The starting design is a nanobody modeled against the tetracyclin repressor-like C-terminal domain-containing protein from Streptoalloteichus.

Target: MIQAVSYVFQVDGESVWSPALRIGHLFLAIANQLSENLNQDHGFSMMASDFVDIDGNTFAAFVQSLLNSSVMTNVTYEHLSRGFLATCLAILVRAGVPVHLQGPEQQELMEYGKALLRHMPDL

Starting design: EVQLAESGGGLVEPGGSLRLSCAASGRIDRIQRLGWGRQAPGKQRELVATINKNGNTYYVDSVKGRFTISRDNAKNTVYLQMNSLKPEDTAVYYCNANTRDRSGRETESWGQGTQVTVSS

Every complex here is a model, and every binding outcome is a prediction drawn from it, not a measurement. Residues are numbered sequentially along each chain, without an antibody scheme.

The nanobody sits against the strand around target M47, mostly through CDR2. Binder R33 in CDR1 and N52 and Y58 in CDR2 pack on that methionine, while R33 and T50 hydrogen bond to the nearby target backbone. Binder N52 and N56 hydrogen bond to target D53, and N54 to target D55. In CDR3, R100 and R105 form salt bridges with target D41 and E36, respectively.

Each variant is compared with the reference, the best design so far, beginning with this one.

## Variant 1: R100S

R100S is predicted to bind worse. In the reference, this CDR3 arginine forms a salt bridge with D41 in a target loop. Serine is short and uncharged, so it probably cannot replace that pairing, and the variant has no reliable pose.

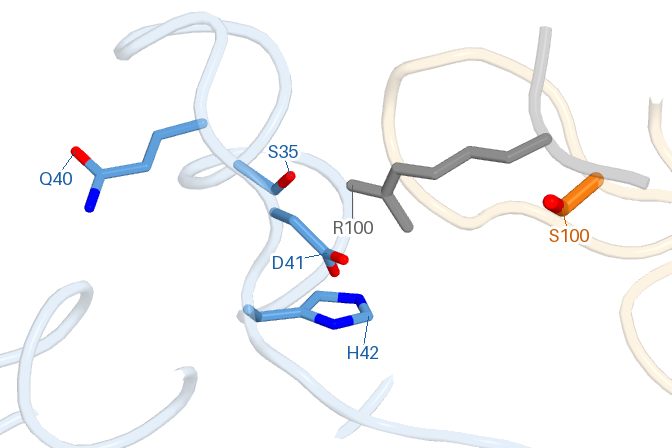
R100S near target D41 and H42, with the old side chain in gray, the new one in orange and target residues in blue. Only one of the repeated predictions is pictured each time, with dashes for its possible hydrogen bonds; the text follows the consensus of the predictions, so the two can differ.

## Variant 2: R100N

With R100N, predicted binding is weaker. Asparagine offers an amide for hydrogen bonding but lacks the reach and charge that arginine brings to target D41. The pose is again uncertain, and polarity alone seems insufficient here.

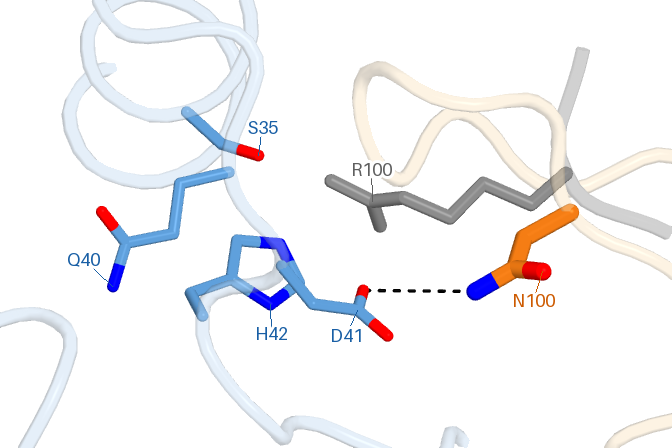
R100N beside target S35, Q40, D41 and H42.

## Variant 3: Y58E

Y58E is predicted to bind much more weakly. The CDR2 tyrosine packs on target M47, A48 and F51, a nonpolar patch. No dependable pose emerges for glutamate, which removes the ring and would bring a charge to a surface poorly suited to it.

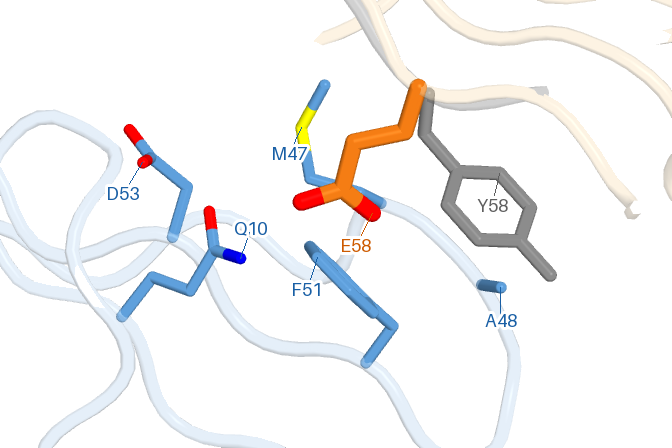
Y58E near target M47, A48 and F51, with the variant laid onto the earlier design's pose.

## Variant 4: T50S

Predicted binding weakens with T50S. This CDR2 threonine hydrogen bonds to the backbone of target M47. Serine keeps the hydroxyl, yet the variant's placement is uncertain. The missing methyl group may matter, either by orienting the hydroxyl or by filling space beside the methionine.

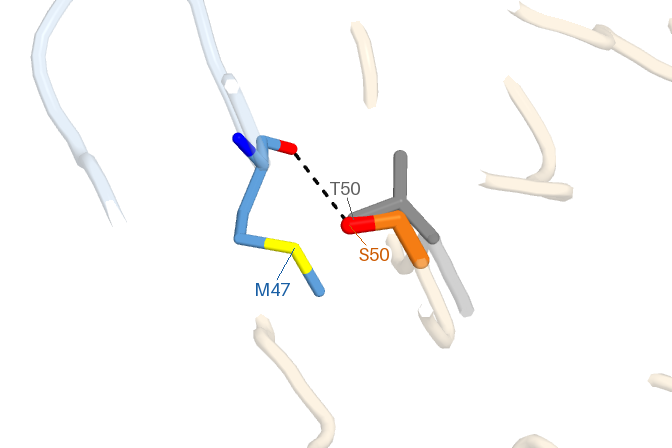
T50S next to target M47.

## Variant 5: R33V

R33V is predicted to bind much more tightly and becomes the reference. The CDR1 arginine hydrogen bonded to the backbone of target M46 and packed on M47. Valine gives up the hydrogen bond and packs on target S45 and M47. A compact nonpolar side chain probably fits against this strand better than a long charged one.

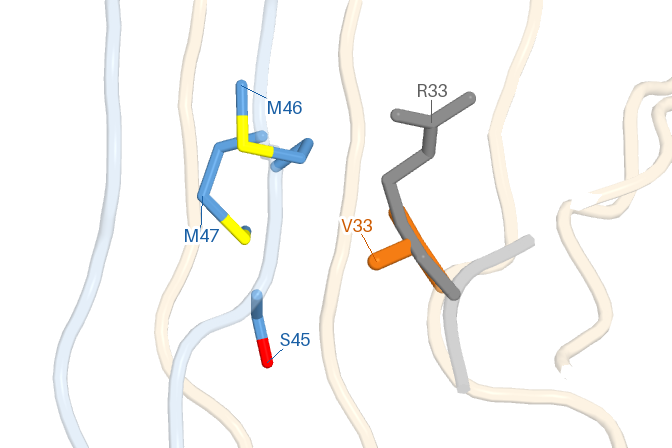
R33V against target S45, M46 and M47.

## Variant 6: T50D

For T50D, predicted binding is far weaker. In the new reference, the threonine packs on target M47 as well as bonding to its backbone. Aspartate cannot be placed with confidence, and burying its charge beside methionine would likely be costly. Like serine, it also lacks threonine's methyl group.

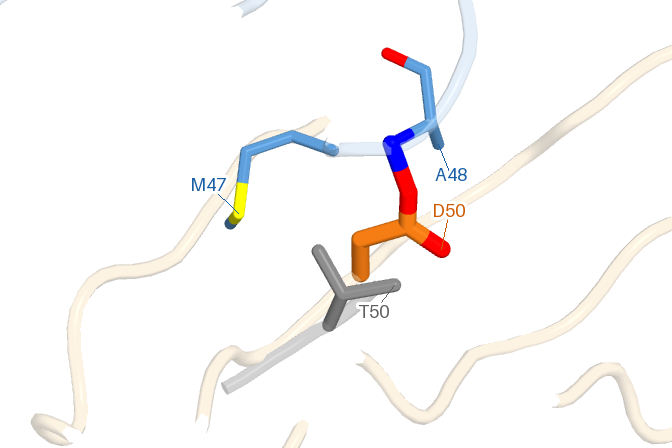
T50D beside target M47 and A48.

## Variant 7: R100L

R100L is predicted to bind far worse. Here the arginine pairs with target D41, packs on H42 and hydrogen bonds to the backbone of F44. Leucine makes no lasting contact with the target. Together with serine and asparagine, it suggests that this site needs a long, positively charged hydrogen bond donor.

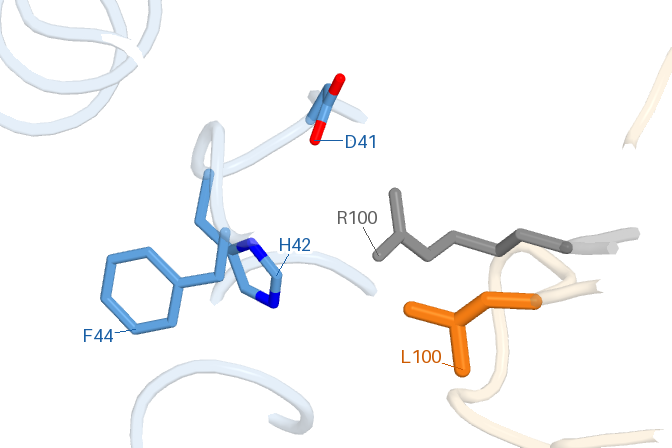
R100L near target D41, H42 and F44.

## Variant 8: V33F

Predicted binding is much weaker with V33F. Valine lies against target S45 and M47, whereas the phenylalanine variant finds no convincing pose. Both side chains are nonpolar, so size is the likely problem, which would also fit the poorer showing of arginine here.

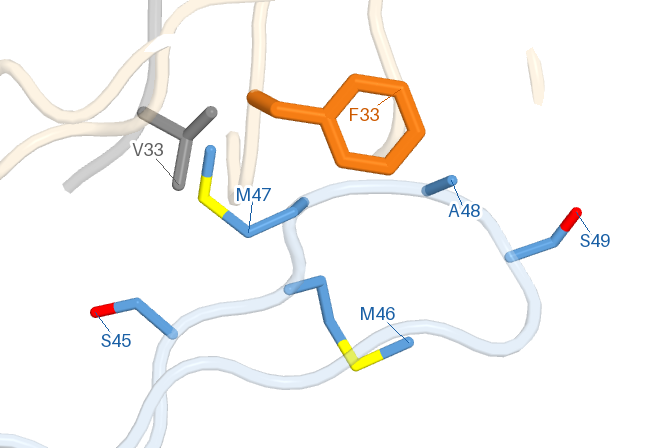
V33F along target residues S45 to S49.

## Variant 9: Y58V+R100N

The pair Y58V+R100N is predicted to bind far more weakly. It removes the ring that covers target M47, A48 and F51, along with the arginine that engages target D41, H42 and F44. The pose is unreliable. R100N was already unfavorable in the starting design, but this variant cannot divide the loss between the edits.

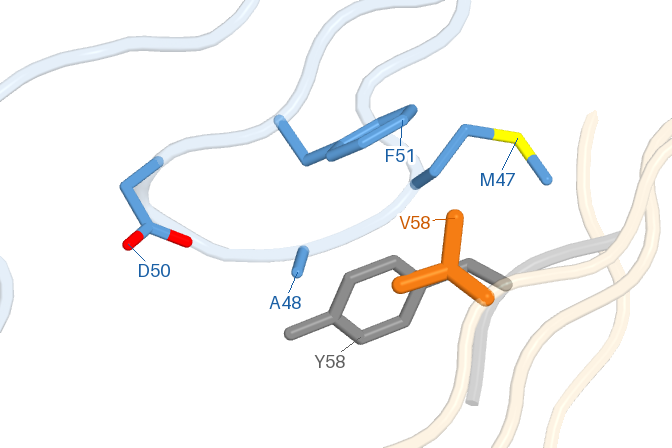
Y58V near target M47, A48, D50 and F51.

## Variant 10: V33R+N52T

V33R+N52T is predicted to bind much worse. Arginine replaces the valine that packs on target S45 and M47. Threonine replaces a CDR2 asparagine that packs on target M47 and hydrogen bonds to D53. With no trustworthy pose, undoing R33V is a plausible cause, and the effect of N52T remains unknown.

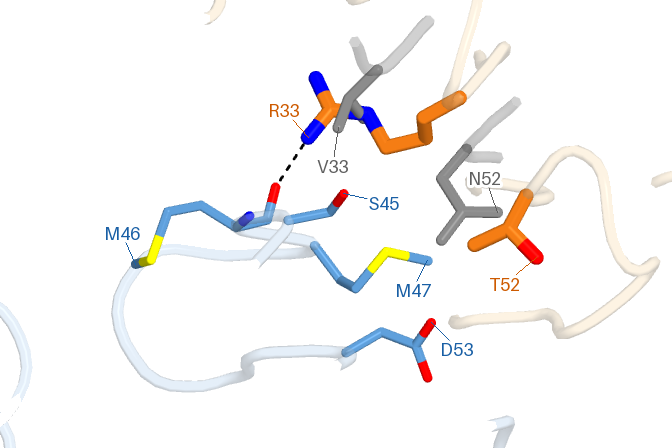
V33R+N52T around target S45, M46, M47 and D53.

## Variant 11: N56Y+E106D

With N56Y+E106D, predicted binding is stronger, and both edits enter the reference. In CDR2, N56 packed on and hydrogen bonded to target D53. Tyrosine keeps the packing, extends over the target loop at D12 and G13, and hydrogen bonds to the D12 backbone. In CDR3, residue 106 only grazes target M46 before and after. The contacts point toward the tyrosine, whose flat ring may suit a glycine-containing loop, but neither edit is tested alone.

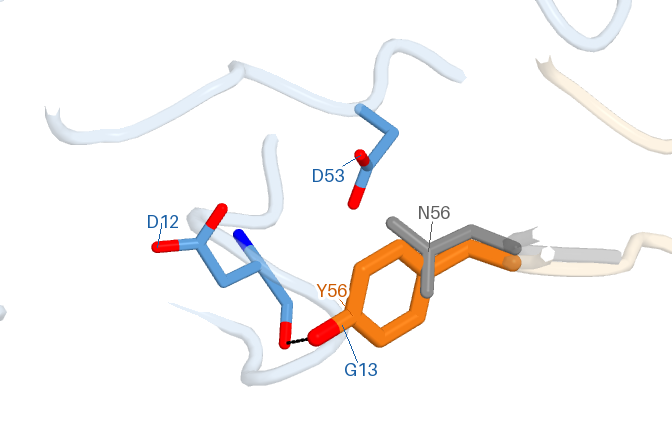
N56Y beside target D12, G13 and D53.

## Variant 12: Y58V

Y58V alone is predicted to bind far worse. The tyrosine spans target M47, A48 and F51, and with valine the pose becomes doubtful. Since glutamate also fared badly, the shared cause is probably the loss of a broad ring, which a small nonpolar side chain cannot replace.

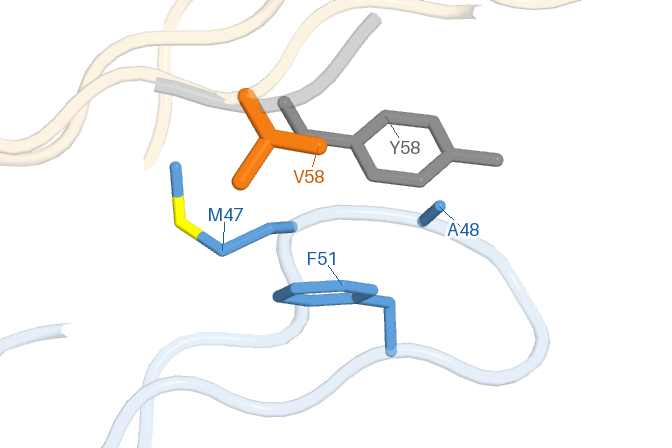
Y58V facing target M47, A48 and F51.

## Variant 13: I51L

I51L is predicted to bind better and is carried forward. This CDR2 isoleucine hardly reaches target M47, and leucine has no consistent target contact, but the pose shifts. Binder V33 moves from target S45 to D53, while binder T50 and framework L47 gain packing on target F51. Binder T50 loses its bond to the target M47 backbone, and binder N52 stops packing on that residue. The benefit appears indirect, perhaps from reseating the nanobody against target F51.

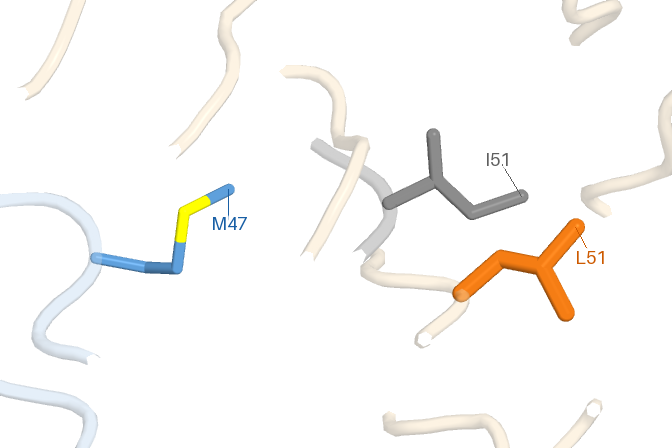
I51L near target M47.

## Variant 14: Q32K+S103G

Q32K+S103G is predicted to bind more weakly. In CDR1, Q32 only brushed target S45, while lysine forms a salt bridge with target D41 and a hydrogen bond to the F44 backbone. CDR3 residue 103 goes from no regular contact to grazing target E36.

The pose also shifts, restoring the contacts that I51L had displaced. Binder V33 leaves target D53, and binder L47 loses its packing on target A48 and F51. That lost packing may outweigh the new salt bridge, though neither edit is isolated.

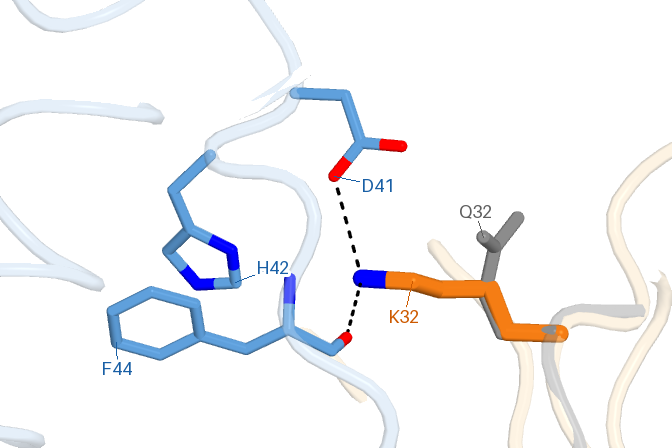
Q32K near target D41, H42 and F44, with the old binder laid onto the new pose.

## Variant 15: Q32K+N98L

Predicted binding is far weaker for Q32K+N98L. The lysine again reaches target D41 and the F44 backbone. In CDR3, N98 packed on target S45 and hydrogen bonded to the M46 backbone, whereas leucine only packs on M46. The pose shifts much as in the previous variant, with binder L47 and T50 coming off target F51. Either the missing hydrogen bond or the shift could contribute.

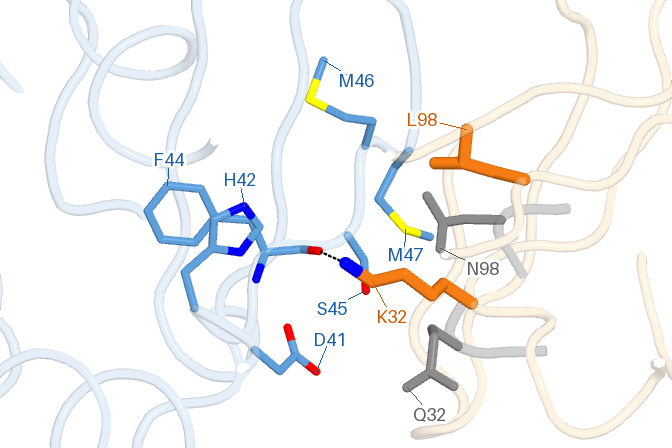
Q32K+N98L along target D41, H42 and F44 to M47.

## Variant 16: A97S

A97S is predicted to bind about as well as the reference, which stays unchanged. At this CDR3 position, alanine and serine both make only glancing contact with target M47. Neighboring binder N98 gains a hydrogen bond to target S45, with no evident benefit.

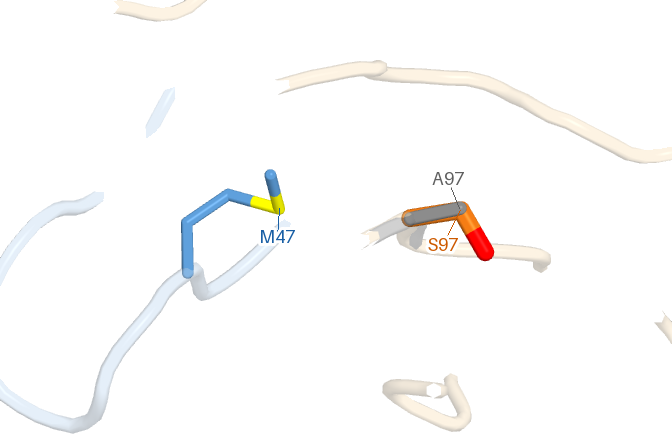
A97S close to target M47.

## Variant 17: N98L

On its own, N98L is predicted to bind much more weakly, and its pose is unresolved. Leucine is similar in size to asparagine but has no side-chain group that can hydrogen bond to the backbone of target M46. The amide therefore seems important, and its removal could account for much of the loss in Q32K+N98L.

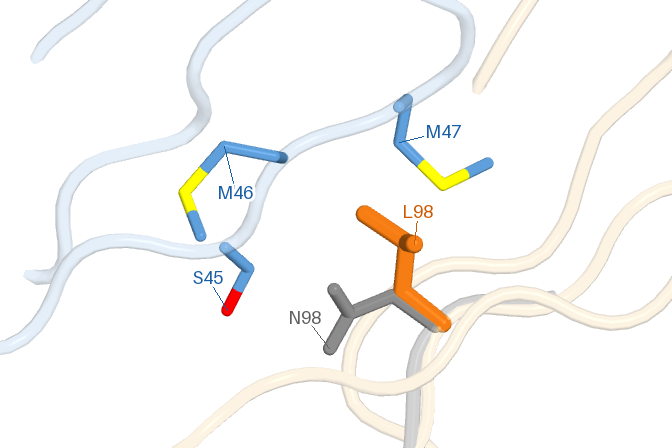
N98L near target S45, M46 and M47, with the variant laid onto the earlier design's pose.

## Variant 18: Q32M+Y56M

Q32M+Y56M is predicted to bind far worse. Residue 32 still just skims target S45, and M56 packs on target D12 and G13 as the tyrosine did. Elsewhere, binder N98 gains packing on target M47, and the backbone of binder T57 loses a hydrogen bond to target Q10. A rigid ring at 56 may help hold CDR2 in place, but the edits are not separated, and these modest changes do not fully explain so large a drop.

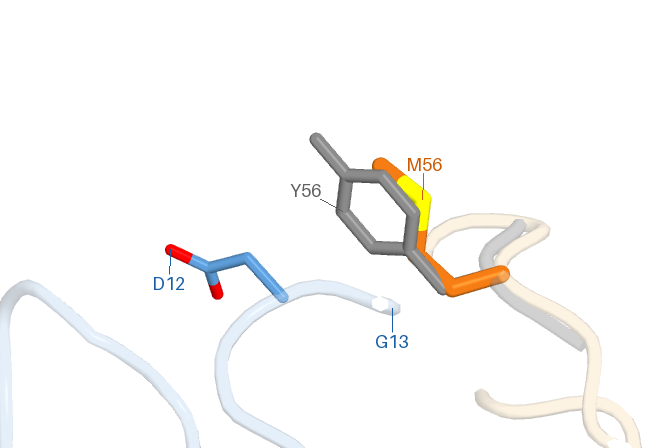
Y56M against target D12 and G13.

## The final design

The best design is variant 13, which carries R33V+I51L+N56Y+E106D. It is predicted to bind much more tightly than the start, and its interface is modeled with confidence.

Final design: EVQLAESGGGLVEPGGSLRLSCAASGRIDRIQVLGWGRQAPGKQRELVATLNKNGYTYYVDSVKGRFTISRDNAKNTVYLQMNSLKPEDTAVYYCNANTRDRSGRDTESWGQGTQVTVSS

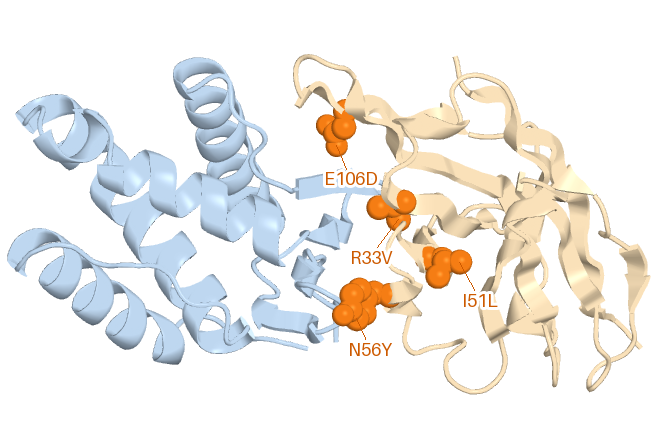
The whole final complex, with the target in pale blue, the binder in pale orange and side chains that differ from the start as orange spheres.

## What the target wants

The predictions favor close nonpolar packing around target M47, A48 and F51. The binder supplies it with a small valine at 33, threonine at 50, and framework L47 and W110. Leucine at 51 seems to help by setting the pose. Tyrosine is favored at 58, where it finally lies on target V8, Q10 and F51. Tyrosine at 56 covers target D12 and G13, although its evidence comes only from paired edits.

Around that center, the models favor specific polar partners. Binder R100 pairs with target D41 and hydrogen bonds to S45 and the F44 backbone, and binder N98 bonds to the target M46 backbone. Binder N52 and N54 meet target D53 and D55, D106 and E108 bond to the backbone of target M46 and A48, and the T57 backbone bonds to target Q10. None of these last contacts is tested in isolation.

The predictions argue against bulk at binder position 33, serine or aspartate at 50, losing the ring at 58, leucine at 98, and shorter uncharged side chains at 100. They also caution against chasing an extra salt bridge from position 32 when it comes with lost packing on target F51.